Designing a minibinder against YmgB/AriR

The site on YmgB/AriR, a biofilm and acid-resistance regulator from Erwiniaceae, poses a mixed chemical problem. Its helices display leucine, isoleucine and valine side chains among both acidic and basic residues. A binder has to cover the greasy surface while leaving each nearby charge with either a partner or access to water.

Target sequence: MQEQQTNTAAEIEAYLMASVKNMDDESMVIGEIIAELTAREGMVSNKKIIMQLLERLETEHDVVMLDVYRNALEIVVHRTPDDLVK

Starting 93-residue minibinder: SIIIELLKEFIEARSEFREAVKNKDLSKAWKAIKSSLKVANKLMRALDEFLEENGSGVKIIVAQIRTIVDKLIIENQKALLELEDEEEEEENQ

Structure prediction before any mutation:
Amino acid sequence: MQEQQTNTAAEIEAYLMASVKNMDDESMVIGEIIAELTAREGMVSNKKIIMQLLERLETEHDVVMLDVYRNALEIVVHRTPDDLVK
Amino acid sequence: SIIIELLKEFIEARSEFREAVKNKDLSKAWKAIKSSLKVANKLMRALDEFLEENGSGVKIIVAQIRTIVDKLIIENQKALLELEDEEEEEENQ
């Protein structure tokens, strides 16, 4: 039995593969949070993403996952272009 | 050592953050929290190397430092988001 592929599935896969130059754990966590917020609340903001990452940081006990969440937080917090900071 | 240097940088960035929040300076608070996060992640990598090189003899102190730093990050980021909410309410009046 073969699974049928659609244009929508291929488009979603291409979008995910067109993200940053690697598919690291931080990018996957941010994507999970965006998907959850979109499904639950219908919209996403950096503030909401940060709040979700803080909850994960506060409740997680696995050092590897804590590192992932902390690095994801840095990515979201640093989304402002550096030229505006000077 | 590198761990001590990174701890000092983290403490300095946290001090800058706390001063910015005291002055209600959102721009400086965001800048300081960005700096503290960058330093914290460098520090965690340095702690990983320190643990790898020294083994179980340093496991407890490494875990204690990681826990303290993460708690301070959470505390600071929550305080910054609260400051943003306060400033939005003032603008809406």

All structures and binding changes described here are computed predictions that no measurement has confirmed.

The starting binder meets the target with two helices. On helix 2, Trp30, Lys34 and Leu37 gather around target Val77, while Asn41 hydrogen bonds to target Arg70, Asn71 and Glu74. On helix 3, Ile74 reaches target Leu57, and Gln77 reaches target Ile50 and Leu54. Binder Arg66, Asp70, Lys78 and Asp85 form salt bridges with target Asp67, Arg70, Glu58 and Lys47, respectively. Each round mutates the best design so far, called the baseline, and is compared with it.

Round 1. Ile74→Val and Lys78→Arg, both on helix 3, are predicted to strengthen binding. Valine keeps isoleucine's contacts with target Leu57 and Glu58. Arginine preserves the salt bridge to target Glu58 and also rests against target Leu54. Its longer reach may supply the gain, though the two effects cannot be separated. Both mutations enter the baseline.

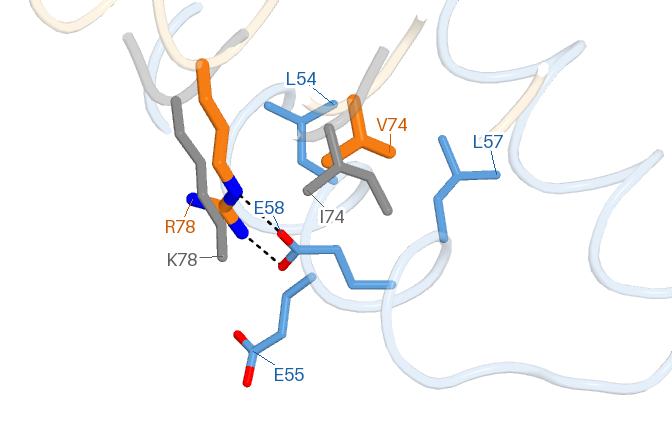
Ile74→Val and Lys78→Arg, with old side chains gray, new ones orange, and target Leu54, Glu55, Leu57 and Glu58 blue. In every panel, a dashed line is a polar contact in that particular model; the description keeps to bonds found in a majority of the models.

Round 2. Trp30→Tyr, Lys34→Asn and Asn41→Gln on helix 2, with Gln77→Trp on helix 3, are expected to reduce affinity sharply. Tyr30 loses tryptophan's hold on target Ile50 and Val77, Asn34 only grazes that valine, and binder Leu37 slips off it. Gln41 stops hydrogen bonding to target Arg70. Binder Trp77 trades target Ile50 for Val77, apparently too little to compensate for a loosened helix 2.

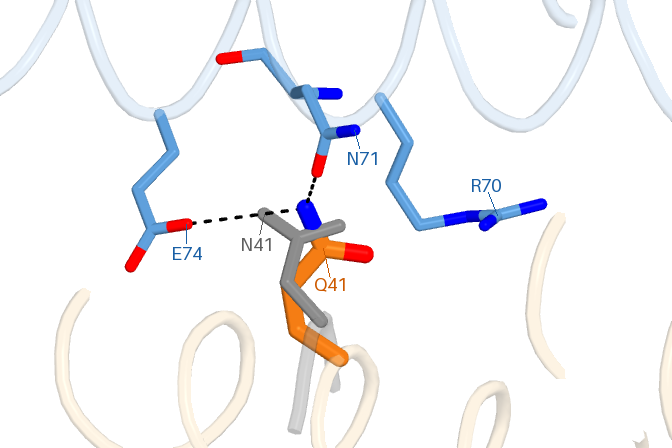
Asn41→Gln beside target Arg70, Asn71 and Glu74.

Round 3. With Trp30→Phe, Lys34→Met, Leu37→Ile and Leu81→Pro, the design is expected to be a far weaker binder. It cannot be placed reliably on the target, so its new contacts are unknown. The first three mutations alter the group around target Val77. The fourth replaces a leucine lying against target Lys47 with proline, which lacks a backbone NH and may distort helix 3.

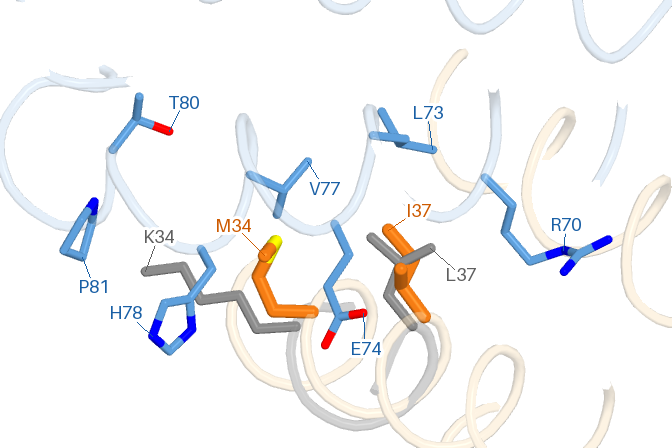
Lys34→Met and Leu37→Ile, overlaid on the baseline pose, near target Leu73, Glu74, Val77 and His78.

Round 4. Ile33→Pro, Lys34→Ser, Ile73→Thr and Asp85→Gly are expected to hurt badly, and no dependable complex emerges. In the baseline, Lys34 lies against target Val77 and His78, Ile73 meets target Arg70, and Asp85 pairs with target Lys47. Glycine cannot make that salt bridge, and a proline within helix 2 could disturb the neighbouring contacts.

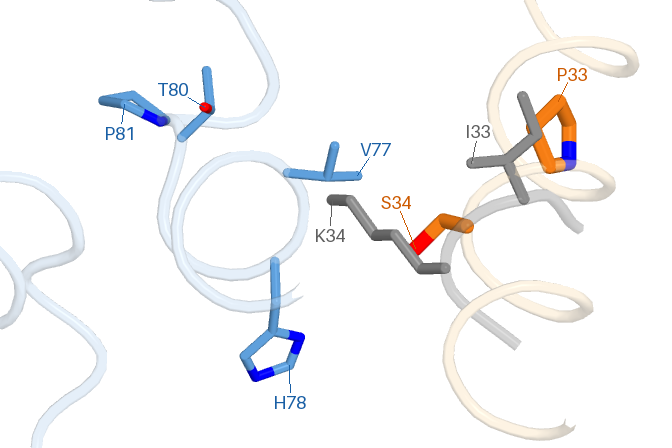
Lys34→Ser and Ile33→Pro with target Val77, His78, Thr80 and Pro81.

Round 5. Val21→Ile, Lys42→Gln and Asn76→Asp, one on each helix, are expected to enhance affinity. None of these positions makes lasting contact with the target before or after. Elsewhere, binder Val74 shifts from target Glu58 to Leu54, a more natural partner for a hydrocarbon side chain, but the contacts offer no firm explanation. All three mutations are carried forward.

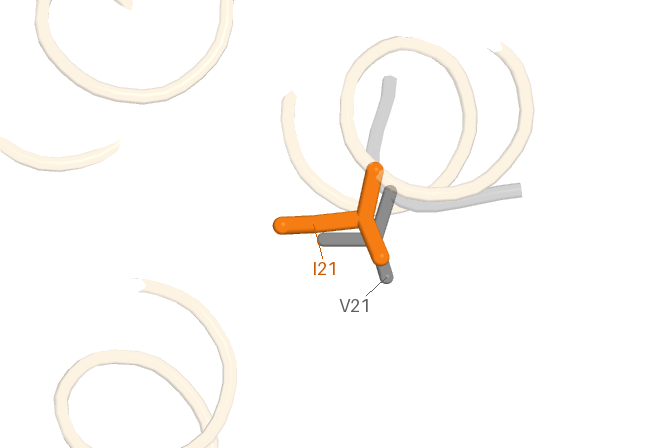
Val21→Ile, with no target residue near enough to be drawn.

Round 6. Ser27→Tyr, Lys38→Asn and Asn41→Glu, all on helix 2, are predicted to weaken binding greatly. The variant's placement is uncertain. Of the original residues, only Asn41 is closely engaged, hydrogen bonding to target Arg70 and Glu74. An amide can both donate and accept hydrogen bonds, whereas glutamate gives up the donor and may repel target Glu74.

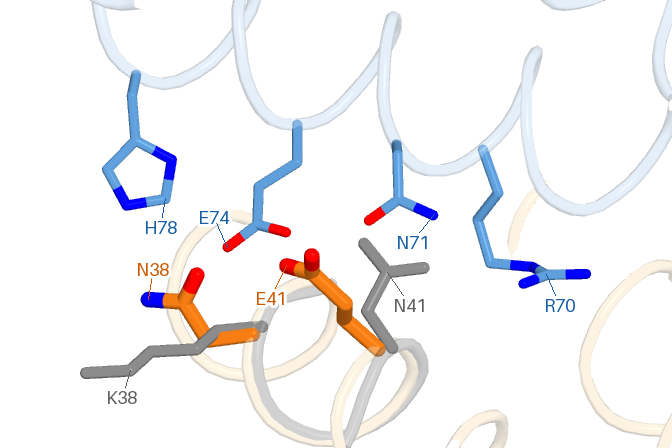
Asn41→Glu and Lys38→Asn, superimposed on the baseline pose, with target Arg70, Asn71, Glu74 and His78.

Round 7. Gln77→Leu and Glu91→Ala on helix 3 are expected to leave affinity about the same. Leu77 keeps target Leu54 and exchanges target Ile50 for Leu73 and Val77, while position 91 stays out of the interface. Among other shifts, binder Asn41 loses its hydrogen bond to target Arg70, so gains and losses may cancel. Neither mutation is kept.

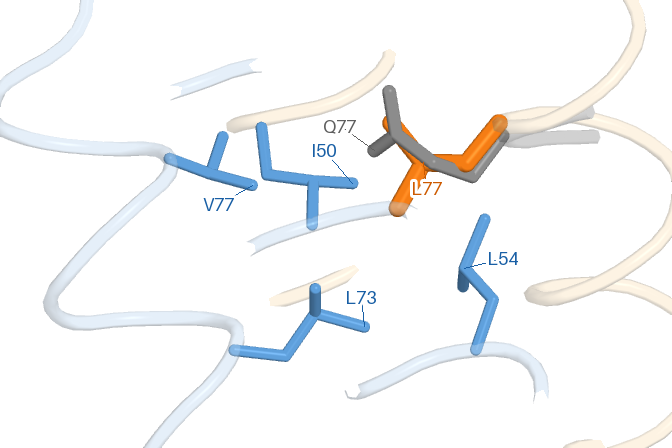
Gln77→Leu among target Ile50, Leu54, Leu73 and Val77.

Round 8. Ile3→Val, Glu9→Lys and Ala13→Leu on helix 1, with Lys31→Arg on helix 2, are expected to help. None of the new residues steadily touches the target, and target Asp82 loses both a glancing contact from binder position 31 and a salt bridge from binder Lys34. The contacts do not explain the gain, which might arise within the binder's own fold. All four mutations join the baseline.

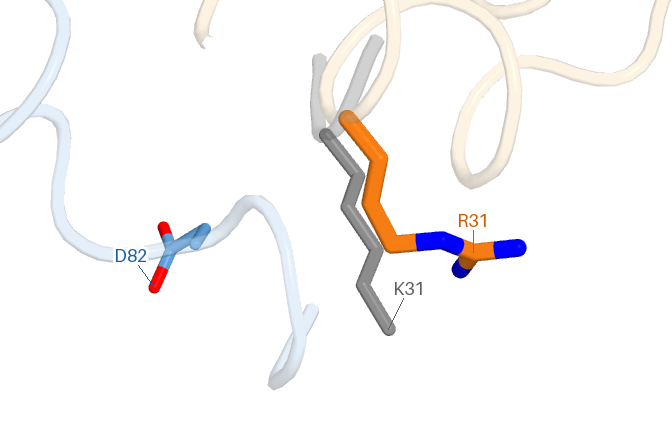
Lys31→Arg with target Asp82.

Round 9. Asn41→Asp, Gln77→Phe and Arg78→Asn are expected to make a much weaker binder. Asp41 forfeits the amide's hydrogen bonds and sets a negative charge near target Glu74. The short, neutral Asn78 loses the salt bridge to target Glu58. Phe77 reaches target Leu54, Leu73 and Val77, as leucine does in round 7, which suggests that the polar losses are the larger problem.

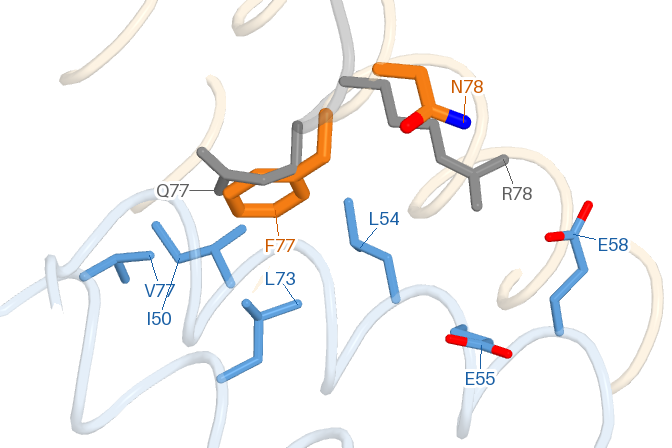
Gln77→Phe and Arg78→Asn facing target Ile50, Leu54, Glu58, Leu73 and Val77.

Round 10. Leu26→Glu, Lys34→Arg and Arg78→Phe are predicted to weaken binding. Glu26 gains a salt bridge to target Lys86. Arg34 keeps lysine's packing, hydrogen bonds to the backbone of target Val77 and pairs with target Asp82. Phe78, however, touches target Leu54 and abandons Glu58. The new charge pairs involve target loops and may be worth less than the one lost on the helix, so added contacts need not add up to an improvement.

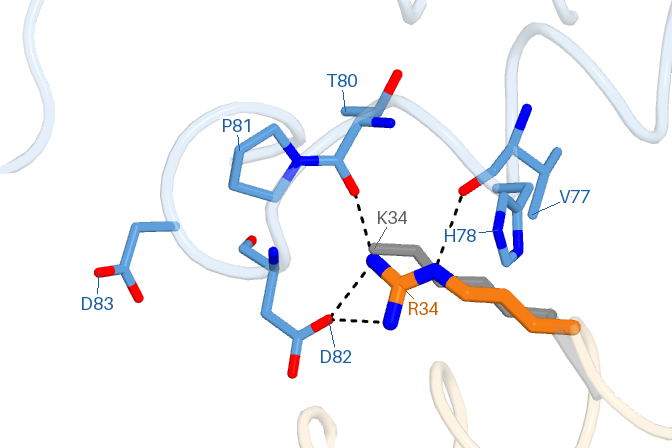
Lys34→Arg alongside target Val77, His78, Thr80 and Asp82.

Round 11. Phe10→Tyr and Gln77→Leu are predicted to make little difference to binding. Position 10, on helix 1, remains outside the interface. Leu77 again covers target Leu54, Leu73 and Val77, and binder Asn41 again loses its hydrogen bond to target Arg70. The echo of round 7 suggests that leucine and glutamine serve about equally here. The baseline retains Phe10 and Gln77.

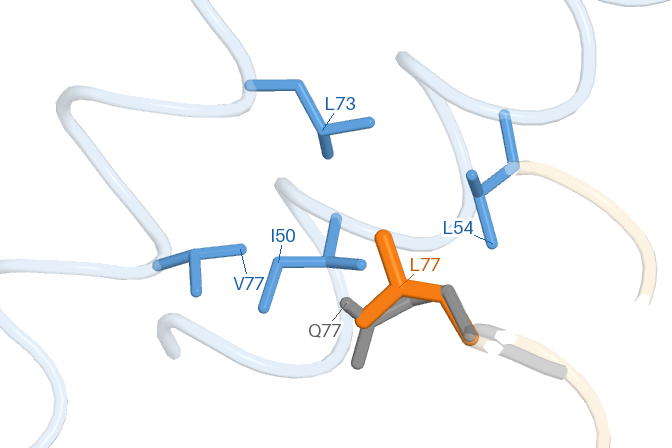
Gln77→Leu next to target Ile50, Leu54, Leu73 and Val77.

Round 12. Lys34→Met and Leu37→Gln on helix 2 are expected to reduce affinity severely. The variant has no trustworthy bound arrangement. Baseline Leu37 sits against target Leu73, Glu74 and Val77, where a polar amide would probably be costly to bury. Methionine also removes the charge from the residue beside target His78, so either mutation could contribute.

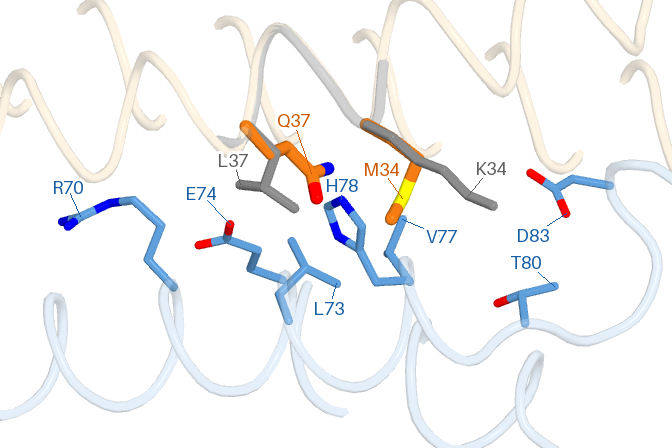
Lys34→Met and Leu37→Gln, laid over the baseline pose, with target Leu73, Glu74, Val77 and His78.

Round 13. Lys34→Thr, Lys38→Phe and Arg66→Tyr are expected to hurt considerably, and the binding geometry is unresolved. Baseline Arg66, on helix 3, leans on target Val63 and forms a salt bridge with target Asp67 that tyrosine cannot reproduce. Threonine may be too short to span target Val77 and His78, while the original Lys38 only brushes target Glu74.

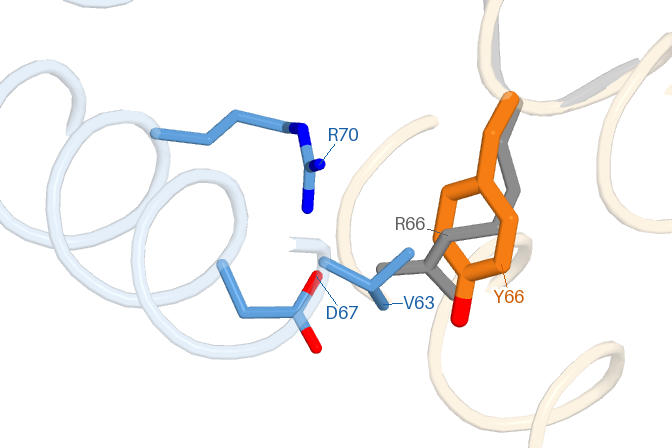
Arg66→Tyr, overlaid on the baseline pose, near target Val63, Asp67 and Arg70.

Round 14. The combination of Leu37→Asp, Arg66→Lys, Arg78→Gln and Glu84→Leu is predicted to weaken binding drastically. Without a reliable model of the complex, only the old contacts offer clues. Asp37 would bring a negative charge to a largely hydrophobic patch beside target Glu74, and Gln78 has no charge to offer target Glu58. The other mutations look milder, since Lys66 stays positive and binder Glu84 only skims target Lys86.

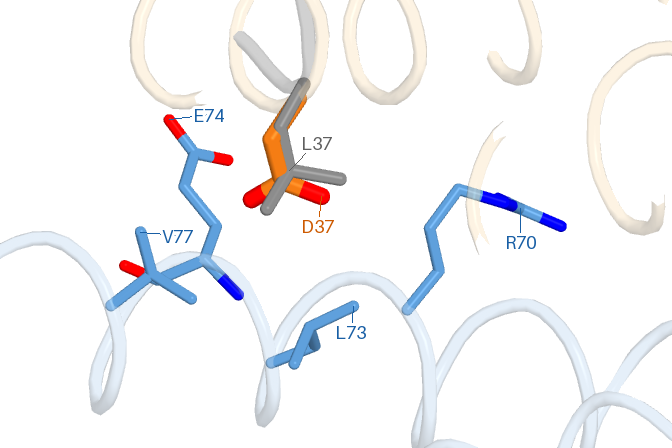
Leu37→Asp, placed in the baseline pose, with target Arg70, Leu73, Glu74 and Val77.

Round 15. A design carrying Leu37→Gln and Arg78→Glu is expected to be a far weaker binder. Where it would sit is unclear. Glutamine again replaces the hydrocarbon facing target Leu73 and Val77, and the charge reversal would turn attraction to target Glu58 into repulsion. Both interface helices plausibly suffer.

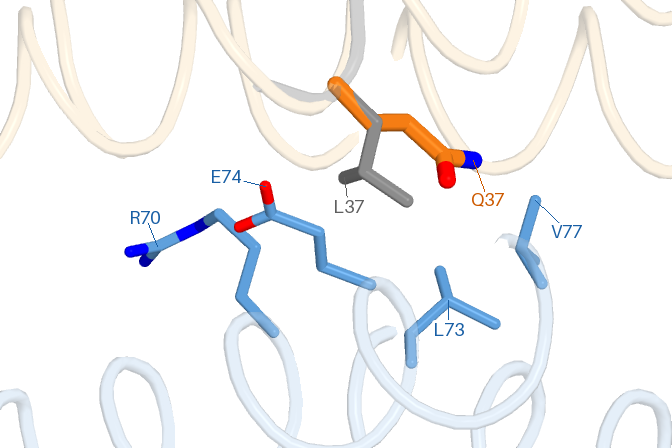
Leu37→Gln, superimposed on the baseline pose, beside target Arg70, Leu73, Glu74 and Val77.

Round 16. Lys34→Asn, Asn41→Lys, Ile73→Trp and Gln77→Trp are expected to reduce affinity steeply, with no convincing placement on the target. Binder Asn41 and Ile73 both contact target Arg70, which lysine could repel and tryptophan could crowd. The other two mutations also appear in round 2, but neither round isolates their effects.

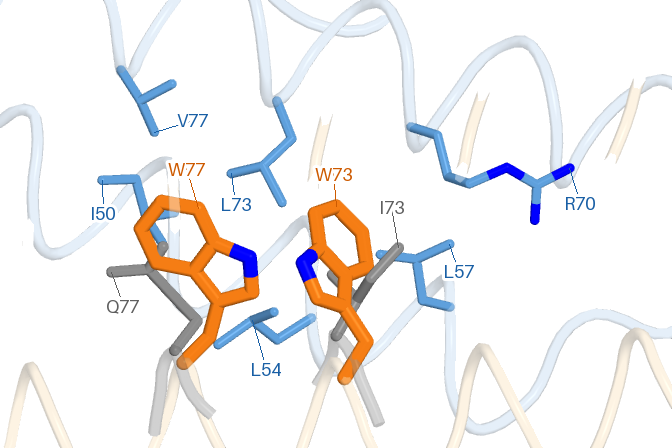
Gln77→Trp and Ile73→Trp with target Ile50, Leu54, Leu57, Arg70, Leu73 and Val77.

Round 17. Arg66→Gln and Val74→Leu on helix 3 are predicted to weaken binding by a wide margin. Gln66 loses both target Val63 and the salt bridge to target Asp67. Leu74 keeps target Leu54 but moves from target Leu57 to Glu58. Either change could be responsible, and relieving the like-charge approach of binder Asp48 to target Asp67 does not make up the difference.

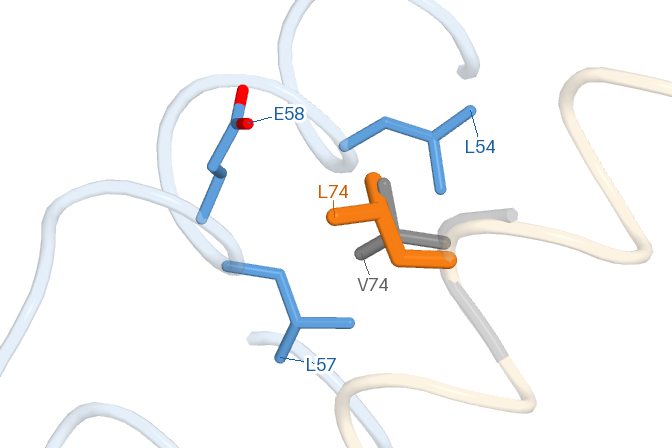
Val74→Leu near target Leu54, Leu57 and Glu58.

The best design is the baseline set in round 8, which is expected to be a much stronger binder than the start and has a confidently modelled interface. It carries Ile74→Val and Lys78→Arg from round 1; Val21→Ile, Lys42→Gln and Asn76→Asp from round 5; and Ile3→Val, Glu9→Lys, Ala13→Leu and Lys31→Arg from round 8.

Final sequence: SIVIELLKKFIELRSEFREAIKNKDLSKAWRAIKSSLKVANQLMRALDEFLEENGSGVKIIVAQIRTIVDKLIVEDQRALLELEDEEEEEENQ

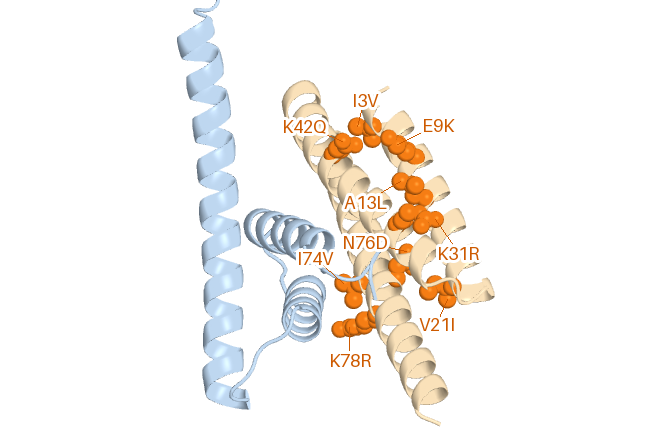
The final complex, with the target pale blue, the binder pale orange, and side chains that differ from the start as orange spheres.

For this target, the predictions favor hydrophobic cover bordered by matched polar groups. On binder helix 2, that means a large aromatic at position 30, a long basic side chain at 34 and leucine at 37, all around target Val77. The short neutral amide of Asn41 suits the space between target Arg70 and Glu74. On helix 3, a compact valine at 74 meets target Leu54 and Leu57, and position 77 accepts glutamine or leucine. Arginines at 66 and 78 answer target Asp67 and Glu58, while aspartates at 70 and 85 answer target Arg70 and Lys47.

The predictions disfavor designs with polar residues at binder position 37, charges at 41, short side chains at 34, no positive charge at 66 or 78, or proline in an interface helix. Because the mutations come in groups, these preferences are inferences. Overall, the predictions favor preserving the chemistry of the contact face and exploring the positions away from it.